# Antibody contacts with a YCII-related domain

The target was a YCII-related domain-containing protein from Cohnella.

Target sequence: MADFIVELPVLDASKAEKHLKAHIEFLDRLRESGVVLANGRFADGSGGLVIYRGESRESVQELVERDPFVANGVRSYIIREWLAKWGAGPSAARDLSGH

Starting antibody Fv, numbered sequentially along each chain: VH: DVQLQESGPSLVKPSQTLSLTCSVTGDSISNSLWSWIRKFPGNRLEYMGYVAGNGRTYYNPSLKSRISITRDTSKNQYYLDLNSVTTEDTATYYCANMNRGYWGQGTLVTVSA VL: DIVLTQSPATLSVTPGNSVSLSCRASQSIEEYLHWYQQKSHESPRLLIKAASYRNSGIPSRFSGSGSGTDFTLSINSVETEDFGMYFCQQFYSLPRTFGGGTKLEIK

Folding the sequences together gives this model.
């Protein structure tokens, strides 16, 4: 298992309203399963960030391409493996609960 | 930091293909969207299109099927080809990562007989 | 395509005075607007992101405001290095479009 930073830069915001509900639901399900550790929008409106935990870059890319914002051209994506050091907080609590 | 630099001919004859290279240093072109923009005489700017790190492209419909944007990740370069040029394609051409605010210095391309 | 109309086309100012530059969009673009500065023989410089967020390294005398269709770039106490062209650019939709520019020049 590895951690991946996935940026979702704005591509076509005019399509966002149509796909927003499905995008939120997609990320909610993945956060509930622990596949997404965190997500949010950048304050400057440039897009969003999603932290994935997965087996490989390829497996994360398959999930990212199923994001309704990606599939429908609202946002693009950039995937980078991240050798994270986690502090105390949501990821640490989730790891404990996953025992 | 990220630097972008345009290169290519400064003079192209009508009906030929205008071909430019953008060389990128300080970041991998496999990470982000990489655009071409041109500035006409009189300061009008036109967005031409992009290539993504995964090879996906977008082209401004105003350029119809004349434009192609490609990339070579091993050289960390991306390219503009604009076919069948006319004198109306005379402009300063910029490569840019618009999401990050990085622009090349620009290269003037004149189309004349 | 979304049309951005900048006004005035030219703005003459004495250094030390403050100015405001206008950009109006042909439809709502929410906050998806950038401001650029371009001096002669230089590349565009990103000043303000998403209507109001100053880009890294941009002096605090630059600020942006507005949403929807009406946007303003303000320069408080203009300095001699601020003269040049200013463009707005929308990133709400594709294709990206630019305003016609405002030339800021010494009075």
């Amino acid at each position: 298992m590895a951690d991946f930073i996935v940026e979702l830069p704005v591509l076509d915001a005019s399509k966002a309203e149509k796909h927003l509900k499905a995008h939120i639901e997609f990320l909610d399900r993945l956060r509930e399963s622990g596949v997404v550790l965190a997500n949010g929008r950048f304050a400057d409106g440039s897009g969003g960030l999603v932290i994935y935990r997965g087996e490989s870059r390829e497996s994360v890319q398959e999930l990212v391409e199923r994001d309704p914002f990606v599939a429908n051209g609202v946002r693009s994506y950039i995937i980078r493996e991240w050798l994270a050091k986690w502090g105390a907080g949501p990821s640490a609590a989730r790891d404990l609960s996953g025992h | 930091d990220v630097q972008l630099q345009e290169s290519g001919p400064s003079l192209v004859k009508p009906s030929q293909t205008l071909s430019l290279t953008c060389s990128v240093t300080g970041d991998s072109i496999s990470n982000s969207l990489w655009s071409w923009i041109r500035k006409f005489p009189g300061n009008r700017l036109e967005y031409m299109g992009y290539v993504a790190g995964n090879g996906r492209t977008y082209y401004n419909p105003s350029l119809k099927s004349r434009i192609s944007i490609t990339r070579d990740t091993s050289k960390n370069q991306y390219y503009l080809d604009l076919n069948s040029v006319t004198t109306e394609d005379t402009a300063t051409y910029y490569c840019a990562n618009m999401n990050r605010g990085y622009w090349g210095q620009g290269t003037l391309v004149t189309v004349s007989a | 395509d979304i049309v951005l109309t900048q006004s005035p086309a030219t703005l003459s100012v004495t250094p030390g005075n403050s100015v405001s530059l206008s950009c109006r969009a042909s439809q709502s673009i929410e906050e998806y607007l950038h401001w650029y500065q371009q001096k002669s023989h230089e590349s565009p410089r990103l000043l303000i992101k998403a209507a109001s967020y100053r880009n890294s390294g941009i002096p605090s005398r630059f600020s942006g405001s507005g949403s929807g269709t009406d946007f303003t770039l303000s320069i408080n106490s203009v300095e001699t290095e601020d003269f040049g062209m200013y463009f707005c650019q929308q990133f709400y939709s594709l294709p990206r479009t630019f305003g016609g520019g405002t030339k800021l020049e010494i009075k």

All structures and binding effects here came from computation rather than measurement.

## VL CDR3 and the surrounding loops

The first variant combined VH Arg56Lys with VL Phe91Tyr. The arginine had grazed target Glu65 and Val70, and the phenylalanine had rested on target Val10. By the model's reckoning, this was a stronger binder, and it became the parent sequence. The lysine made no steady contact, while the tyrosine kept the packing and hydrogen-bonded to the target's Gly45 backbone, a plausible benefit of its hydroxyl.

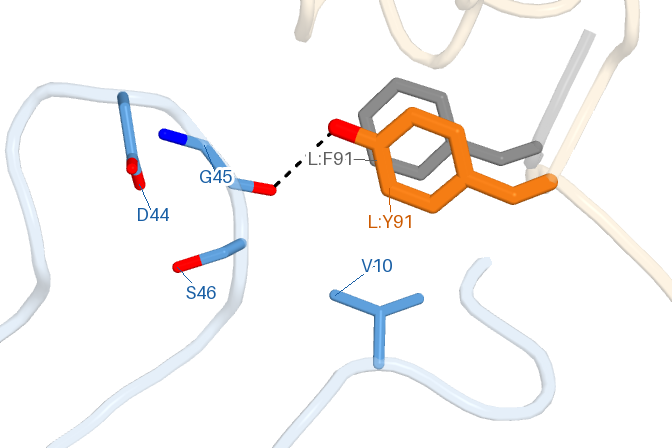
VL Phe91Tyr, with the old side chain gray, the new one orange, and target Val10, Asp44, Gly45 and Ser46 blue. In every panel, a dashed line is a polar contact in that particular model; some don't hold up in repeat predictions, and the text doesn't count them.

VH Asn31Ser came with VL Ala50Ser and Ser93Leu. The asparagine had packed against target Ile78, while both VL residues made only glancing contacts. With these changes introduced, binding was predicted to weaken, and the parent sequence stayed. The VL contacts remained slight, but VH Ser31 scarcely reached target Ile78, suggesting that serine was too short.

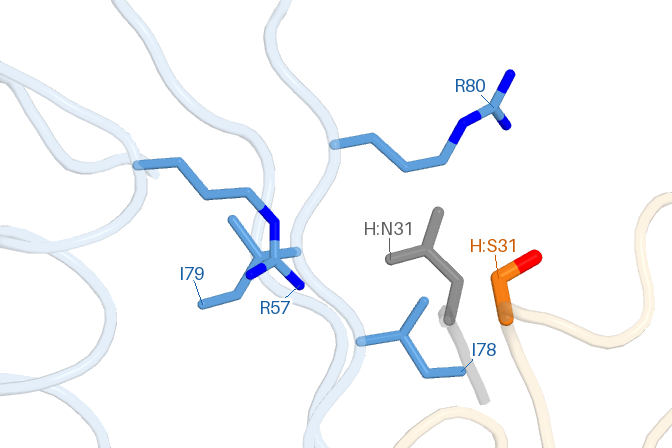
VH Asn31Ser beside target Arg57, Ile78 and Ile79.

VH Asn99Phe, VL Tyr53His and VL Tyr92Thr replaced residues touching target Pro9, Ala43/Asp44 and Ala13/Ser14, respectively. The modelled antibody now bound far less readily and was set aside. The phenylalanine added target Ser76, but the histidine lost target Ala43 and the threonine kept only a backbone bond to target Ala13. Lost tyrosine packing probably outweighed the gains.

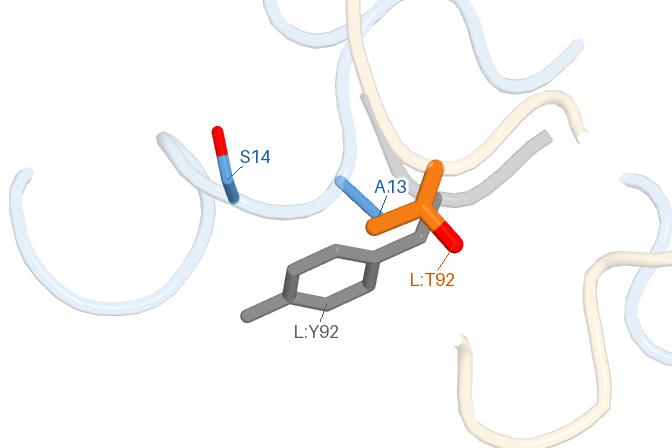
VL Tyr92Thr beside target Ala13 and Ser14.

VH Asn54Ser accompanied VL Tyr53Asn and Leu94Ala. The old asparagine had hydrogen-bonded to target Glu65 and Tyr77, the tyrosine had covered target Ala43 and Asp44, and the leucine had met target Leu11. I'd call this variant a heavy loser in predicted binding, and it was dropped. The replacements bonded to target Glu65, Asp44 and Asp12 but lost the other three partners, probably because smaller side chains covered less surface.

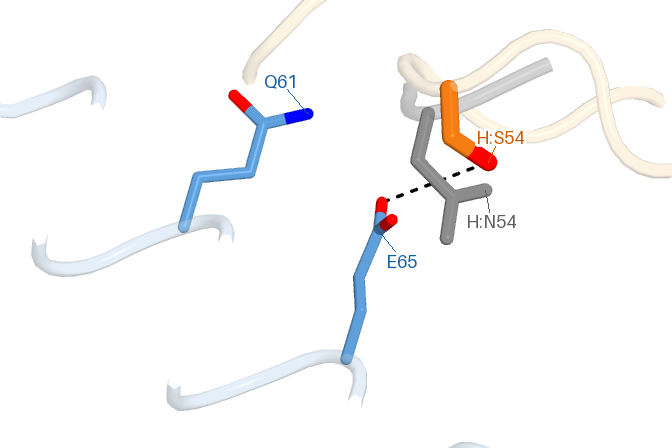
VH Asn54Ser near target Gln61 and Glu65, with the old binder laid onto the new pose.

## The target's Val10 and Asp44 loops

VH Ser32Tyr joined VL Tyr32Trp and Tyr91Val. The serine had brushed target Ile78, and both tyrosines had leaned on target Val10. If tested, this variant would be expected to finish far behind the parent sequence, which was retained. No reliable bound arrangement emerged, so contacts could not explain the result.

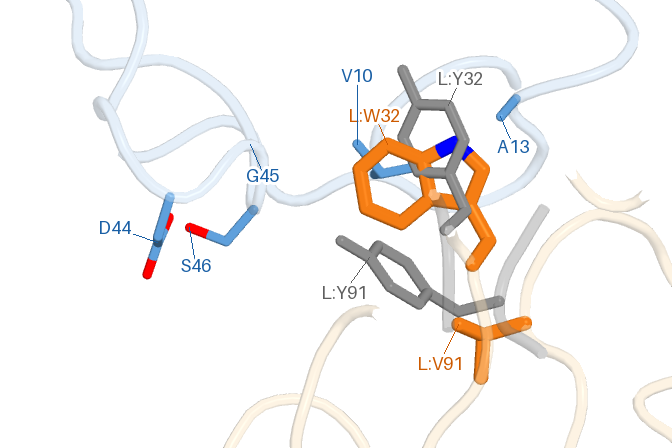
VL Tyr32Trp and Tyr91Val near target Val10, Ala13 and Gly45.

VL Tyr53Gly, Tyr91Thr and Arg96Phe replaced two rings contacting the target's Ala43–Gly45 loop and an arginine bonded to the backbone of target Val10 and Leu11. The takeaway was that predicted binding deteriorated sharply, and nothing was kept. The antibody could not be placed with confidence, though losing two rings and the arginine's hydrogen-bond donors may have contributed.

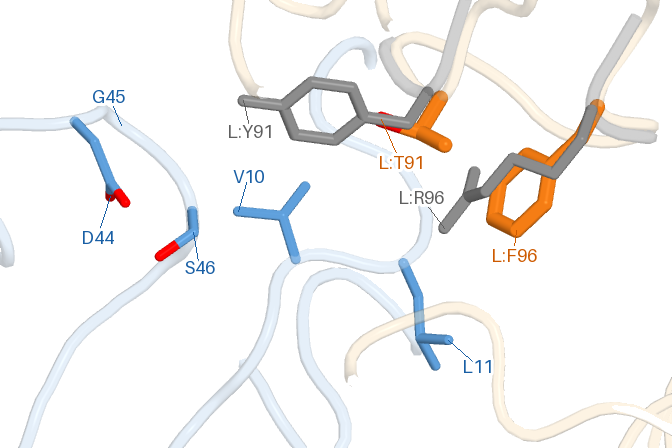
VL Tyr91Thr and Arg96Phe near target Val10, Leu11 and Gly45.

## The target's strands and their neighbours

VH Tyr50Val, VH Arg100Lys and VL Lys49Glu altered a contact with target Leu11 and salt bridges to target Glu7 and Asp44, respectively. The model judged this a much weaker binder, and it was discarded. VH Lys100 preserved its bridge, but the other two positions lost steady contact. Valine was probably too short, and glutamate may have been repelled by target Asp44.

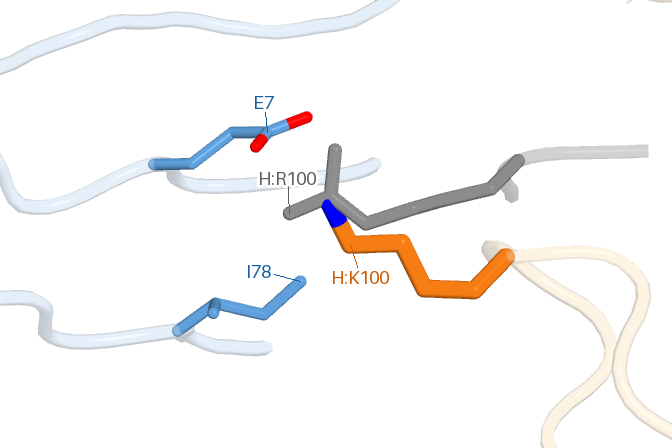
VH Arg100Lys beside target Glu7 and Ile78.

VH Asn54Ile, VH Arg100Val and VL Tyr92Leu replaced partners of target Glu65/Tyr77, Glu7 and Ala13/Ser14, respectively. Introducing them was predicted to weaken binding greatly, so the parent sequence stood. The isoleucine met target Glu65 without hydrogen bonding, the valine lost the salt bridge, and the leucine kept its backbone bonds but stopped packing against target Ser14. Aliphatic side chains seemed poorly suited to these polar partners.

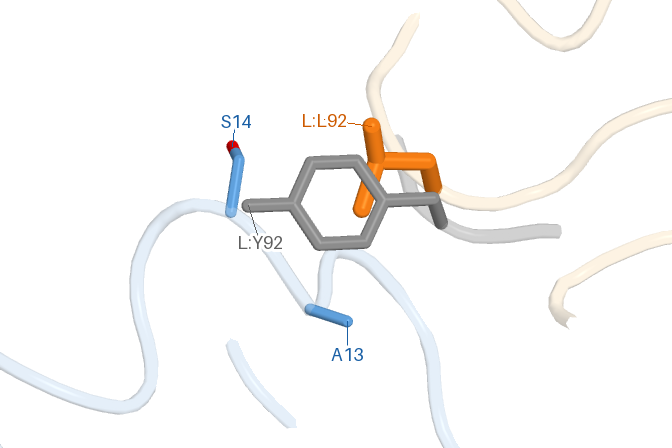
VL Tyr92Leu beside target Ala13 and Ser14.

VH Ser30Thr and Ala52His came with VL Tyr91Ala. The serine had skimmed target Arg57, the old alanine had lacked a steady partner, and the tyrosine had held target Val10 and Gly45. The modelled antibody bound about as before, and the changes were not adopted. VL Ala91 made little contact, but new hydrogen bonds from VH Thr30 and His52 to target Arg57 and Tyr77 may have compensated.

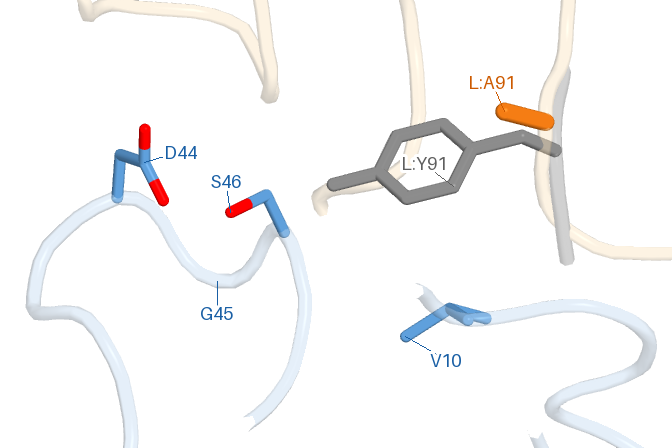
VL Tyr91Ala near target Val10 and Gly45.

VH Ser32Arg accompanied VL Ala50His and Tyr53Phe. The serine had grazed target Ile78, the alanine had brushed target Asp44 and Gly45, and the tyrosine had covered target Ala43 and Asp44. I'd call this variant neutral for predicted binding, and the parent sequence remained. The arginine paired with target Glu7 and the histidine packed more firmly, though some packing elsewhere disappeared. Phenylalanine preserved both ring contacts, suggesting that the hydroxyl was dispensable.

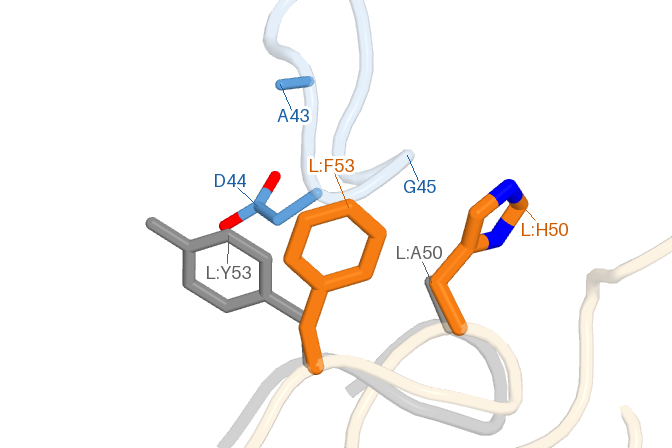
VL Tyr53Phe and Ala50His beside target Ala43, Asp44 and Gly45.

VH Asn31Tyr, VL Tyr92Gly and VL Leu94Met changed residues resting on target Ile78, Ala13/Ser14 and Leu11, respectively. In a test, this variant would be expected to trail far behind the parent sequence, and it was abandoned. Its placement was too uncertain to assign a cause, although glycine offered no side chain to replace the ring.

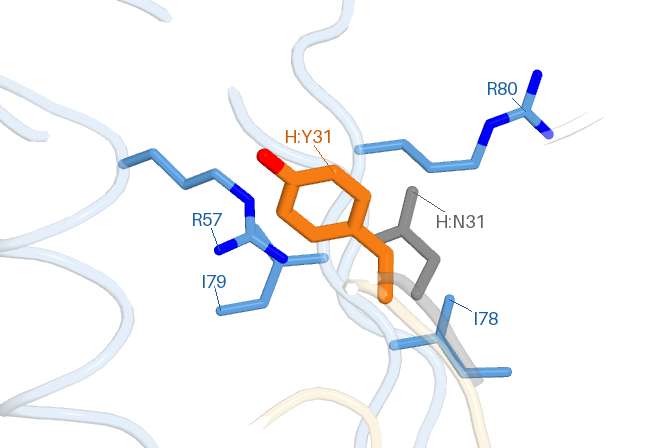
VH Asn31Tyr near target Arg57 and Ile78, with the variant laid onto the earlier design's pose.

VH Ser32Arg returned with VL Tyr53Ile, again altering a light touch on target Ile78 and packing against target Ala43 and Asp44. Here the takeaway was that computed binding deteriorated, and neither change was kept. VH Arg32 gained a salt bridge to target Glu7 while VH Arg100 lost its own, and the isoleucine missed target Ala43. A broad ring probably suited that loop better.

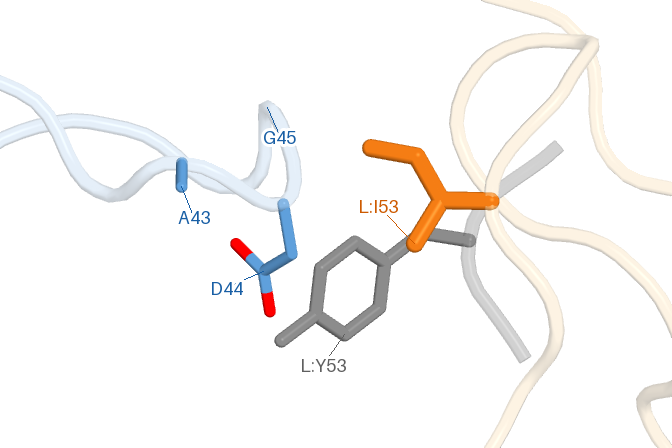
VL Tyr53Ile beside target Ala43, Asp44 and Gly45.

## The CDR3 loops and target Pro9–Ser14

VH Asn99Met joined VL Ser93Asn and Arg96Leu. The old asparagine had met target Pro9, the serine had skimmed target Asp12 and Ser14, and the arginine had bonded to target Val10 and Leu11. By the model's estimate, this was a far weaker binder, and it went no further. No dependable complex emerged, leaving leucine's lack of side-chain hydrogen-bond donors as only a possible cause.

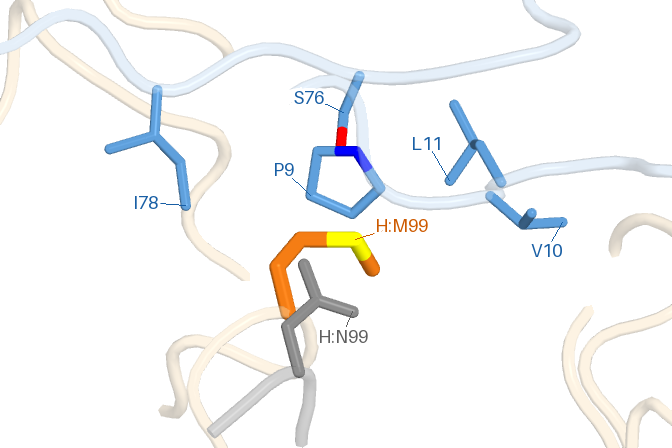
VH Asn99Met near target Pro9 and Ser76.

VH Ser30Thr and Ala52Met came with VL Tyr92Trp. The VH residues had made little contact, while the tyrosine had held target Ala13 and Ser14 through packing and backbone bonds. With these changes introduced, binding was predicted to improve, and this became the parent sequence. The tryptophan preserved those contacts, the methionine reached target Ser76, and the threonine had no steady partner. Either larger side chain may have helped by burying more surface.

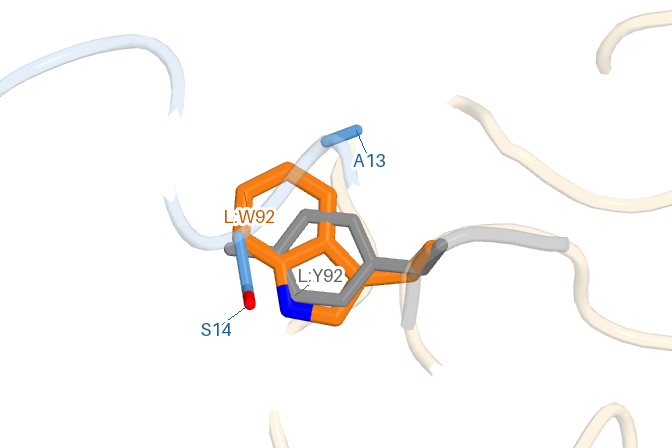
VL Tyr92Trp beside target Ala13 and Ser14.

VH Leu33Val and Asn99Glu accompanied VL Arg96Tyr. In the new parent sequence, the leucine had only grazed target Leu11 and Ser76, the asparagine had brushed target Pro9, and the arginine had bonded to target Val10 and Leu11. The modelled antibody now bound more readily, and all three changes were kept. The valine packed against target Leu11, whose backbone accepted a hydrogen bond from the tyrosine. The glutamate rested on target Pro9 and bonded to target Ser76. Together with new bonds from VH Asn31 and Ser32, these gains apparently outweighed losing the salt bridge between VL Lys49 and target Asp44.

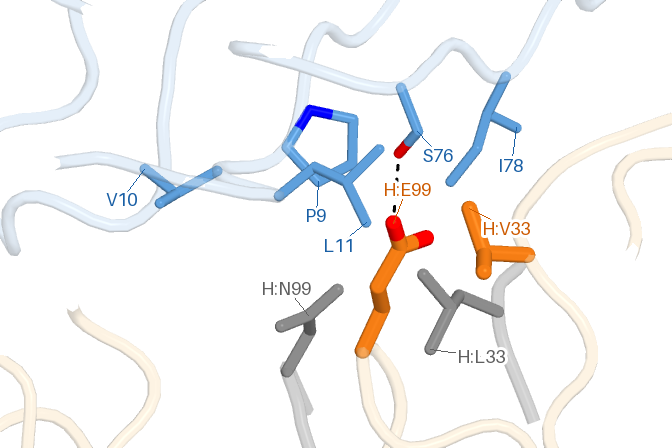
VH Asn99Glu and Leu33Val near target Pro9, Leu11 and Ser76.

## The whole interface

That variant was the best overall, predicted to bind far better than the starting antibody, with a confidently modelled interface.

Final sequence: VH: DVQLQESGPSLVKPSQTLSLTCSVTGDSITNSVWSWIRKFPGNRLEYMGYVMGNGKTYYNPSLKSRISITRDTSKNQYYLDLNSVTTEDTATYYCANMERGYWGQGTLVTVSA VL: DIVLTQSPATLSVTPGNSVSLSCRASQSIEEYLHWYQQKSHESPRLLIKAASYRNSGIPSRFSGSGSGTDFTLSINSVETEDFGMYFCQQYWSLPYTFGGGTKLEIK

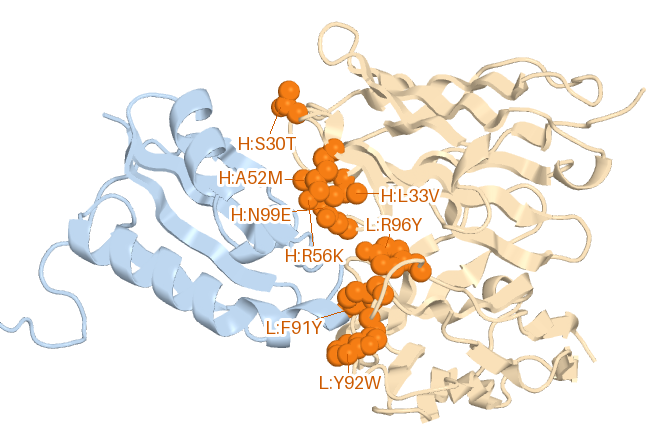
The final complex, with the target pale blue, the binder pale orange and side chains differing from the start as orange spheres.

Because changes came in groups, individual preferences remained inferences. Along target Pro9–Ser14, the predictions favored a large aromatic at VL 92, a hydrogen-bond donor at VL 96, leucine at VL 94, and glutamate at VH 99 alongside valine at VH 33. Tyrosines at VH 50, VL 32 and VL 91 supplied packing, though the last appeared replaceable given gains elsewhere. Around this core, the predictions favored asparagines at VH 31 and 54, methionine at VH 52, and tyrosine or phenylalanine at VL 53.

They disfavored variants that shrank VL 53 or 92, removed hydrogen bonding at VL 96, or faced the target's acidic residues with aliphatic or acidic replacements for their polar partners.